Student: A histidine sits midway along one strand of this site, between an alanine and a valine. The target is a DUF3203 family protein from Gammaproteobacteria: MARKHFEHYEAISSAVPADDAFEAVIAVKRRDSDENAHVIKVANGRRYDLASEADVAAEAALTKVREVSDDGELIWEENAV

The starting antibody Fv, with heavy (HC) and light (LC) chains each numbered sequentially, is: VH: QVQLVQSGAEVKKPGSSVKVSCKASGGSISRYLISWVRQAPGQGLEWMGWIILIQGYKNYAQKFQGRVIITADESSNTAYMELNSLKSEDTAVYYCAKNDFKIRNELTFTWDSKVDIWGQGTMVTVSS VL: DIVLTQTPLSLPVSLGDQASISCRSSQSFLDFSWENLLHWYLQKPGQSPKLLIYKISKRASGVPDRFSGSGSGTDFTLKISRVEAEDLGVYFCSQIILFSPITFGAGTKLELK

Predicted starting complex, target first:
Amino acid sequence: MARKHFEHYEAISSAVPADDAFEAVIAVKRRDSDENAHVIKVANGRRYDLASEADVAAEAALTKVREVSDDGELIWEENAV
Amino acid sequence: QVQLVQSGAEVKKPGSSVKVSCKASGGSISRYLISWVRQAPGQGLEWMGWIILIQGYKNYAQKFQGRVIITADESSNTAYMELNSLKSEDTAVYYCAKNDFKIRNELTFTWDSKVDIWGQGTMVTVSS
Amino acid sequence: DIVLTQTPLSLPVSLGDQASISCRSSQSFLDFSWENLLHWYLQKPGQSPKLLIYKISKRASGVPDRFSGSGSGTDFTLKISRVEAEDLGVYFCSQIILFSPITFGAGTKLELK
């Protein structure tokens, strides 16, 4: 699990159990708010055999998030070069 | 208005299995987070696991891993908890409960940790 | 994992008394923006639990304003300003961090002296 701070949101990476497998997610929550967390599936919803694999994939995805929009959507870094 | 109605009380022998049902009304079971919680006589609440059918998500408490199977059936609008290899210590009231959960789109959803609706409970007695 | 410790385990009262119930978490959420995951339930005799207070201090629908919740960090409190007969039963706190198991306190039985 990794954390990343944005202007209005805090984001964490996580692995979530999905049947006998795991999925990689990023959860964002508005700072200083009682709103529930907003959970986004990453890596196209790919399922991993091990929680550690999903966690690594979620952490890697989080490093590529440039910004979280005002409505809680992920804005990804451009990968040119 | 959402309601959860559970199957009736059961008396079981040690080593057998029980399958408790939890039928939803006022909404679709496939879109809920359904938790199973038990309470032994005179004891506190013990979480067993949860399911979100539409997302394919399940999680089991480590204590019950390998003995519990949580499923749901969209066509009957019913969730199920099956507990295998019953012991006398499994004598308890078994509750299903709903968390507040909202799908935003195919890749995103909102997670709420509070339980807002409980079933009436199902007494399972394990005795020889 | 989180452990929730409730005190007292039994709270004898007279009707009209103020009651105070404590719940302590084994983990502080001050370094984590997601501390609003503490909830309170009331289980009346012979009934299933019902949501009473959510997100530390918010009353569930239909809950009288004599119930209040407060706290931060590891220390949380449920107060009843004037106990009525319908308030008797067992009070549970609960806490969950995203995708973790739900943790319940052991319960506090509010009962007549």

How do they meet?

Tutor: HC CDR3 runs along that strand, around target His38. HC CDR2 meets target Val16 to Glu23, and LC Trp34 covers target Ile12, Ala27, Lys29 and Ala37. Every structure and binding effect here is predicted by computation, not measured.

Student: What does the first step, HC W111Y with LC N36L, do?

Tutor: Predicted affinity holds level. In HC CDR3, tyrosine grazes target Asn36 and Ala37 as tryptophan does, while LC Leu36 gives up only faint contacts. The parent sequence, our best so far, stays.

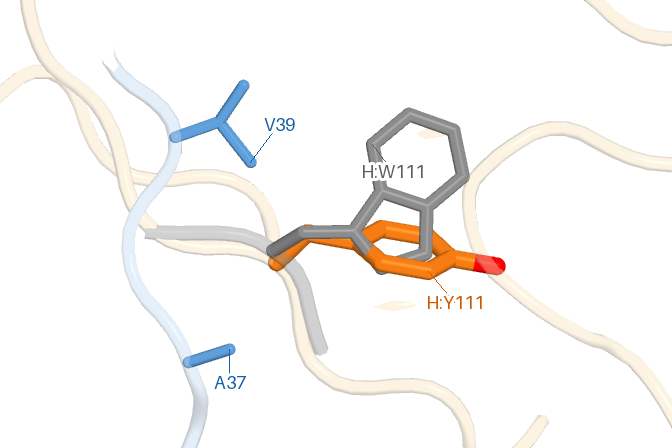
HC W111Y near target Ala37 and Val39, with the old side chain gray, the new orange and the target blue. Dashes in these pictures mark polar contacts in a single prediction; the description keeps to bonds found in a majority of the models.

Student: And HC T110N with LC S33M and N36I?

Tutor: They underperform in silico. The original residues only brush the target, and the variant has no reliable placement, so the contacts offer no explanation.

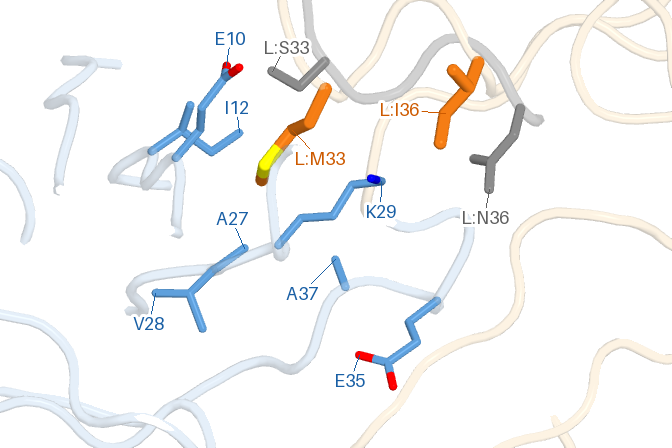
LC S33M and N36I near target Glu10, Ile12, Lys29 and Glu35.

Student: What about HC F109Q with LC L98R?

Tutor: A large predicted loss, with no trustworthy pose. HC Phe109 rests on target Val39, and LC Leu98, in CDR3, on target Ile12. Polar replacements probably suit these greasy surfaces poorly.

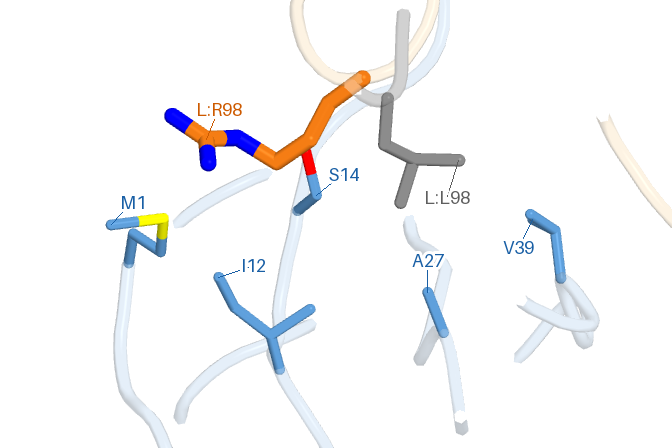
LC L98R near target Ile12, Ala27 and Val39.

Student: HC G56Y and R104N?

Tutor: The rank hardly moves. Tyrosine keeps glycine's backbone hydrogen bond to target Asp19. Asparagine still bonds to target His38, but loses arginine's packing there and its bond to the Asp71 backbone.

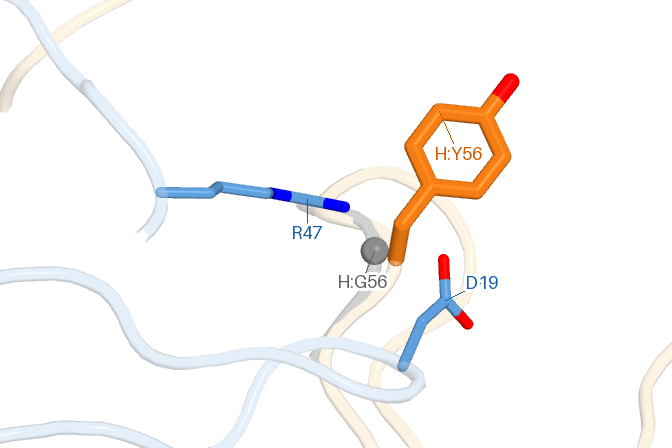
HC G56Y near target Asp19 and Arg47.

Student: How does LC S33H fare alone?

Tutor: Predicted affinity is essentially unchanged. This CDR1 histidine leans on target Glu10, which serine only skims, but that earns it no place in the parent sequence.

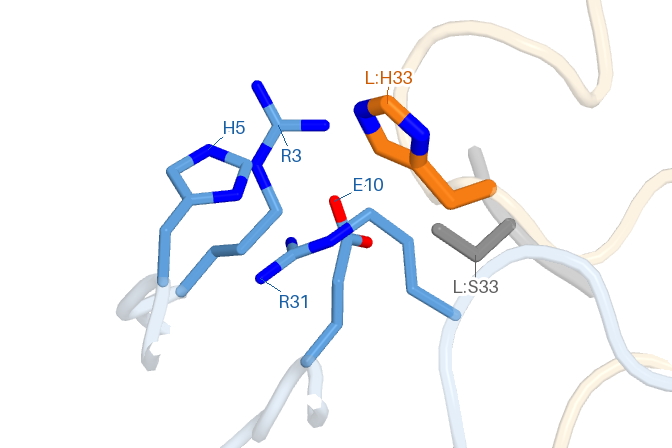
LC S33H near target Arg3, His5 and Glu10.

Student: HC W111D with LC K55N?

Tutor: They rank far lower, and the pose becomes uncertain. LC Lys55, in CDR2, hydrogen-bonds to target Asn36 and the Asp34 backbone. Asparagine may fall short, or aspartate may be unwelcome near that acidic loop.

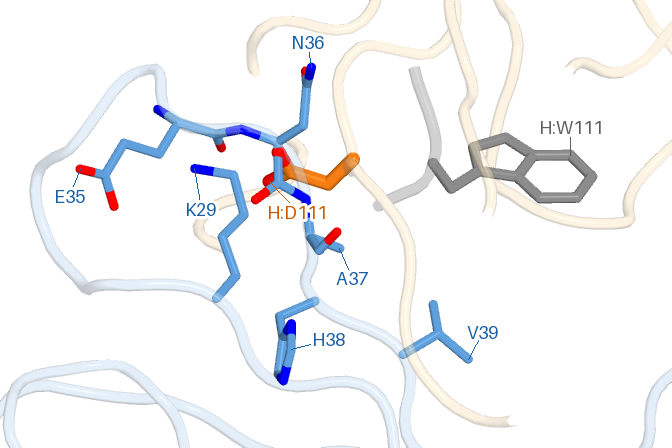
HC W111D, laid onto the earlier pose, near target Glu35 to Val39.

Student: What do two prolines do, HC G56P and L107P?

Tutor: Predicted affinity falls steeply, leaving no dependable pose. The original residues make backbone bonds with target Asp19 and Lys41, respectively. Proline lacks an amide hydrogen and restricts the backbone, so either could disrupt that pairing.

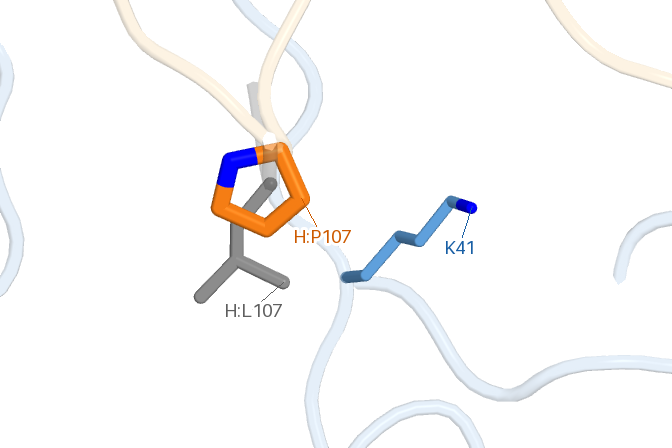
HC L107P beside target Lys41.

Student: And HC Y57L?

Tutor: It outperforms in silico and enters the parent sequence. Leucine keeps tyrosine's packing on target Val16 and Ala18 but drops its hydrogen bond to Glu23. HC Gln55 gains packing and a backbone bond at target Lys41, so perhaps a smaller neighbor lets CDR2 settle closer.

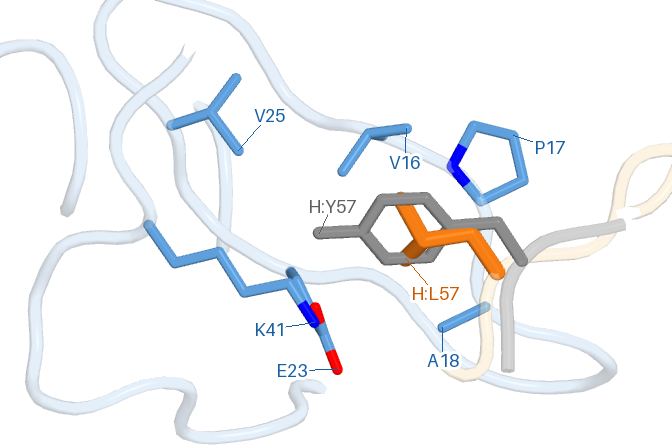
HC Y57L near target Val16, Ala18 and Glu23.

Student: HC W111H by itself?

Tutor: It is predicted to diminish binding sharply, with no credible pose. In the current parent, HC Trp111 pairs its backbone with target Ala37. A smaller, more polar ring may support that arrangement poorly.

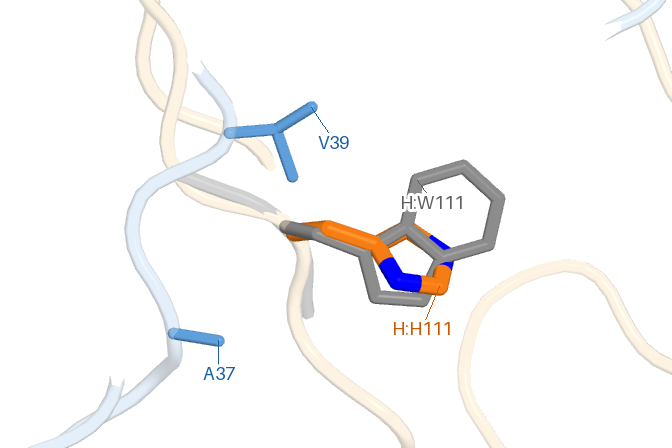
HC W111H near target Ala37 and Val39.

Student: What about HC F109L?

Tutor: It ranks far lower, and its placement is unresolved. Phenylalanine both packs against target Val39 and pairs with its backbone. Leucine is hydrophobic too, so the ring's size or flatness probably matters.

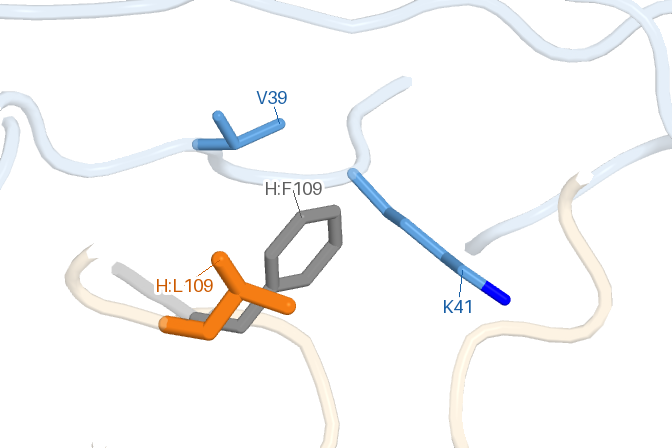
HC F109L near target Val39 and Lys41.

Student: HC L57G, L107N and T110I together?

Tutor: Predicted affinity rises, and all three carry forward. Glycine sheds leucine's packing, while HC Gln55 leaves target Lys41 to bond with Glu23 and the Asp19 backbone. HC Asn107 keeps the backbone bond to target Lys41 without packing on it. HC Ile110 touches target Asn36 but, unlike threonine, not His38. No single substitution can take the credit.

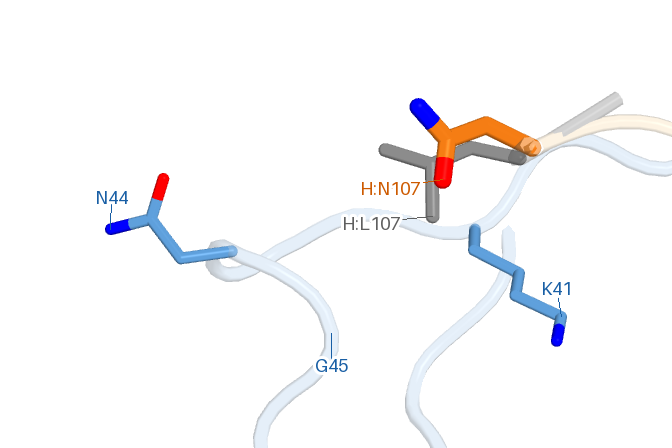
HC L107N near target Lys41, Asn44 and Gly45.

Student: Then HC G57L and W111F with LC F29L?

Tutor: A heavy predicted loss. HC Leu57 packs on target Ala18, but HC Gln55 loses both new bonds. HC Phe111 lacks tryptophan's backbone bond to target Ala37, and LC Leu29 loses phenylalanine's contact with target Arg3. Any of these could contribute.

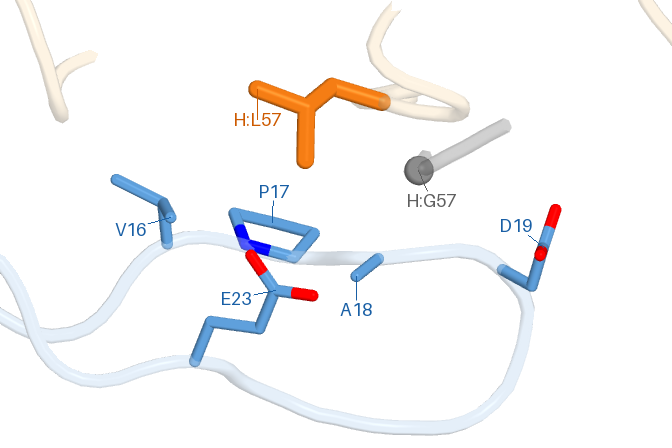
HC G57L near target Val16 to Asp19 and Glu23.

Student: And HC R104K with W111F?

Tutor: The pair ranks higher and joins the parent sequence. Lysine gives up arginine's salt bridge to target Glu73, keeps the His38 packing and Asp71 backbone bond, and adds a hydrogen bond to His38. HC Phe111 retains the backbone bond to target Ala37 here, so phenylalanine alone seems unlikely to explain the previous loss.

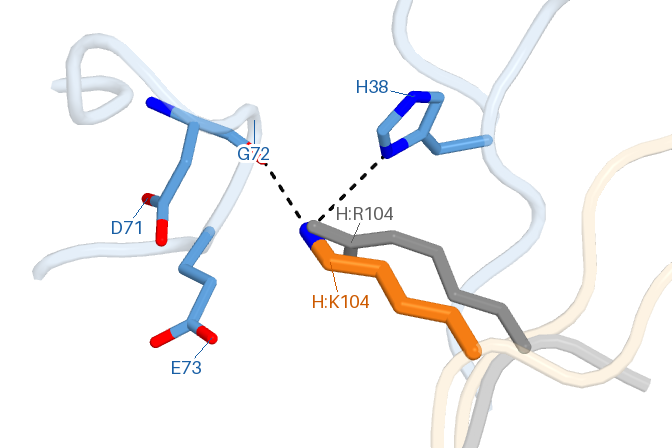
HC R104K near target His38, Asp71 and Glu73.

Student: HC I103Q with LC S33F?

Tutor: They are predicted to boost binding, and both stay. HC position 103 makes no lasting target contact either way, whereas LC Phe33 packs on target His5, which serine misses. HC Phe109 gains contact with target Lys41, though HC Lys104 loses its hydrogen bonds. The new ring contact plausibly helps, but is not tested alone.

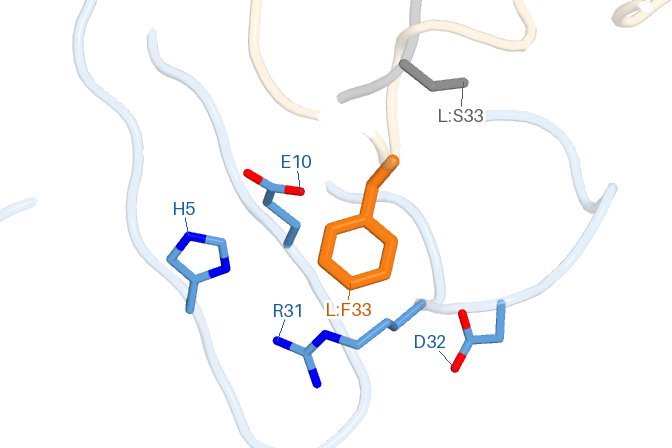
LC S33F near target His5 and Glu10, with the old binder laid onto the new pose.

Student: LC E35A and K58N?

Tutor: Neither a gain nor a loss is predicted, so the parent stands. LC position 35 stays clear of the target. LC Asn58 trades lysine's salt bridge with target Asp34 for a hydrogen bond, suggesting the charge is dispensable.

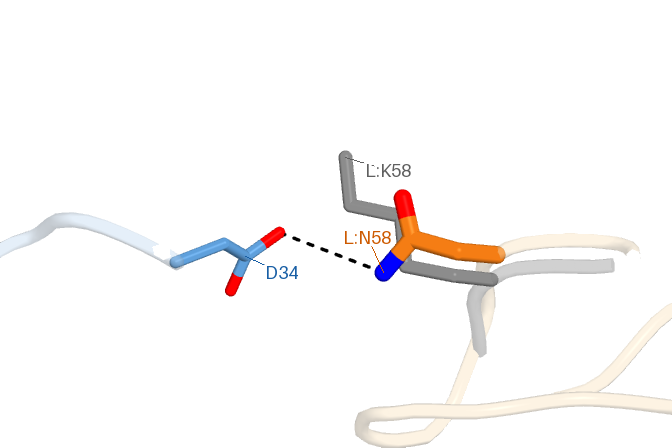
LC K58N beside target Asp34.

Student: What does reversing a charge with HC K102E do?

Tutor: It performs much like the parent in silico and is not kept. Neither side chain at this CDR3 position steadily touches the target.

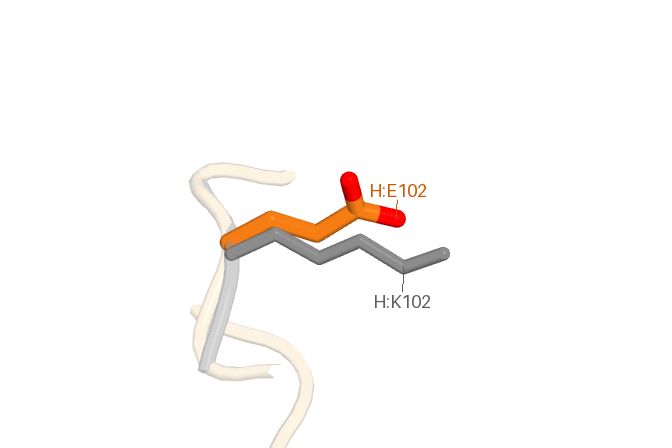
HC K102E, with no target residue close enough to draw.

Student: HC I52F and T108L with LC D31P?

Tutor: Predicted affinity falls a long way. HC Phe52 and Leu108 turn glancing contacts into packing on target Val16 and His38, respectively. However, LC Pro31 replaces aspartate's salt bridge to target Arg3 with packing on Arg3 and Glu10. HC Lys104 also leaves target His38, and LC Phe99 leaves Val39. The added packing may not repay those losses.

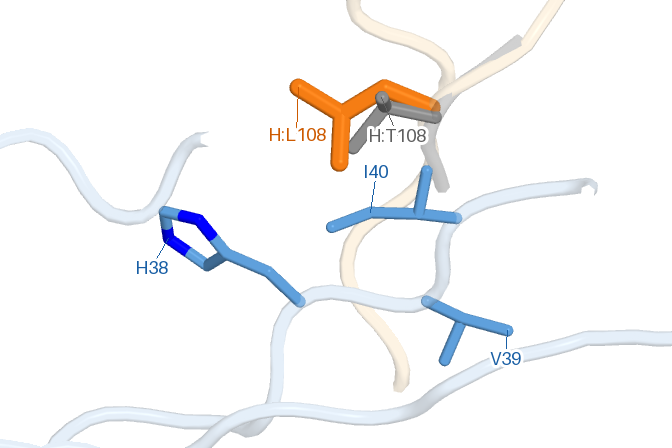
HC T108L near target His38, Val39 and Ile40.

Student: Which design is best overall?

Tutor: The one carrying HC Y57G, I103Q, R104K, L107N, T110I and W111F with LC S33F. It ranks far above the start, with a confidently predicted interface: VH: QVQLVQSGAEVKKPGSSVKVSCKASGGSISRYLISWVRQAPGQGLEWMGWIILIQGGKNYAQKFQGRVIITADESSNTAYMELNSLKSEDTAVYYCAKNDFKQKNENTFIFDSKVDIWGQGTMVTVSS VL: DIVLTQTPLSLPVSLGDQASISCRSSQSFLDFFWENLLHWYLQKPGQSPKLLIYKISKRASGVPDRFSGSGSGTDFTLKISRVEAEDLGVYFCSQIILFSPITFGAGTKLELK

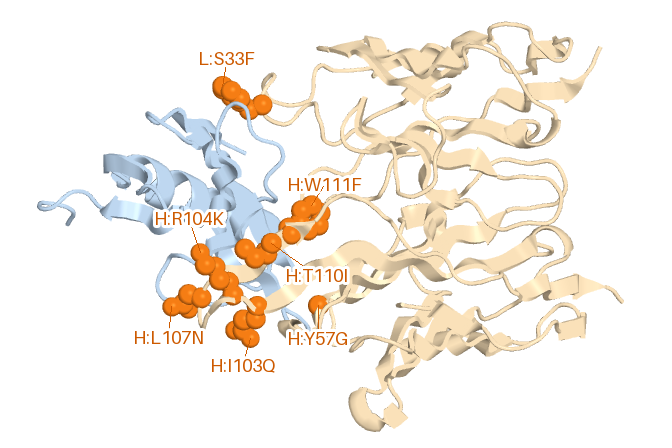
The final complex, with the target pale blue, the binder pale orange and changed side chains as orange spheres.

Student: So what does this target want?

Tutor: The predictions favor backbone pairing from HC 107, 109 and 111 to target Lys41, Val39 and Ala37, with phenylalanine at 109 and a largely nonpolar aromatic at 111. They also favor a small HC 57, with HC Gln55 and Gly56 meeting target Asp19.

The best model covers target Ile12, Ala27, Val16 and Val39 with LC Trp34, Leu98 and Phe99, and His5 with LC Phe33. Around them, LC Asp31 pairs with target Arg3, LC Lys55 bonds to the Asp34 loop, and HC Lys104 rests on His38.

The predictions argue against leucine at HC 109 and histidine at HC 111. Less certainly, since these come in combinations, they disfavor prolines at backbone-bonding positions, polar residues on the hydrophobic patch, and losing the salt bridge to target Arg3.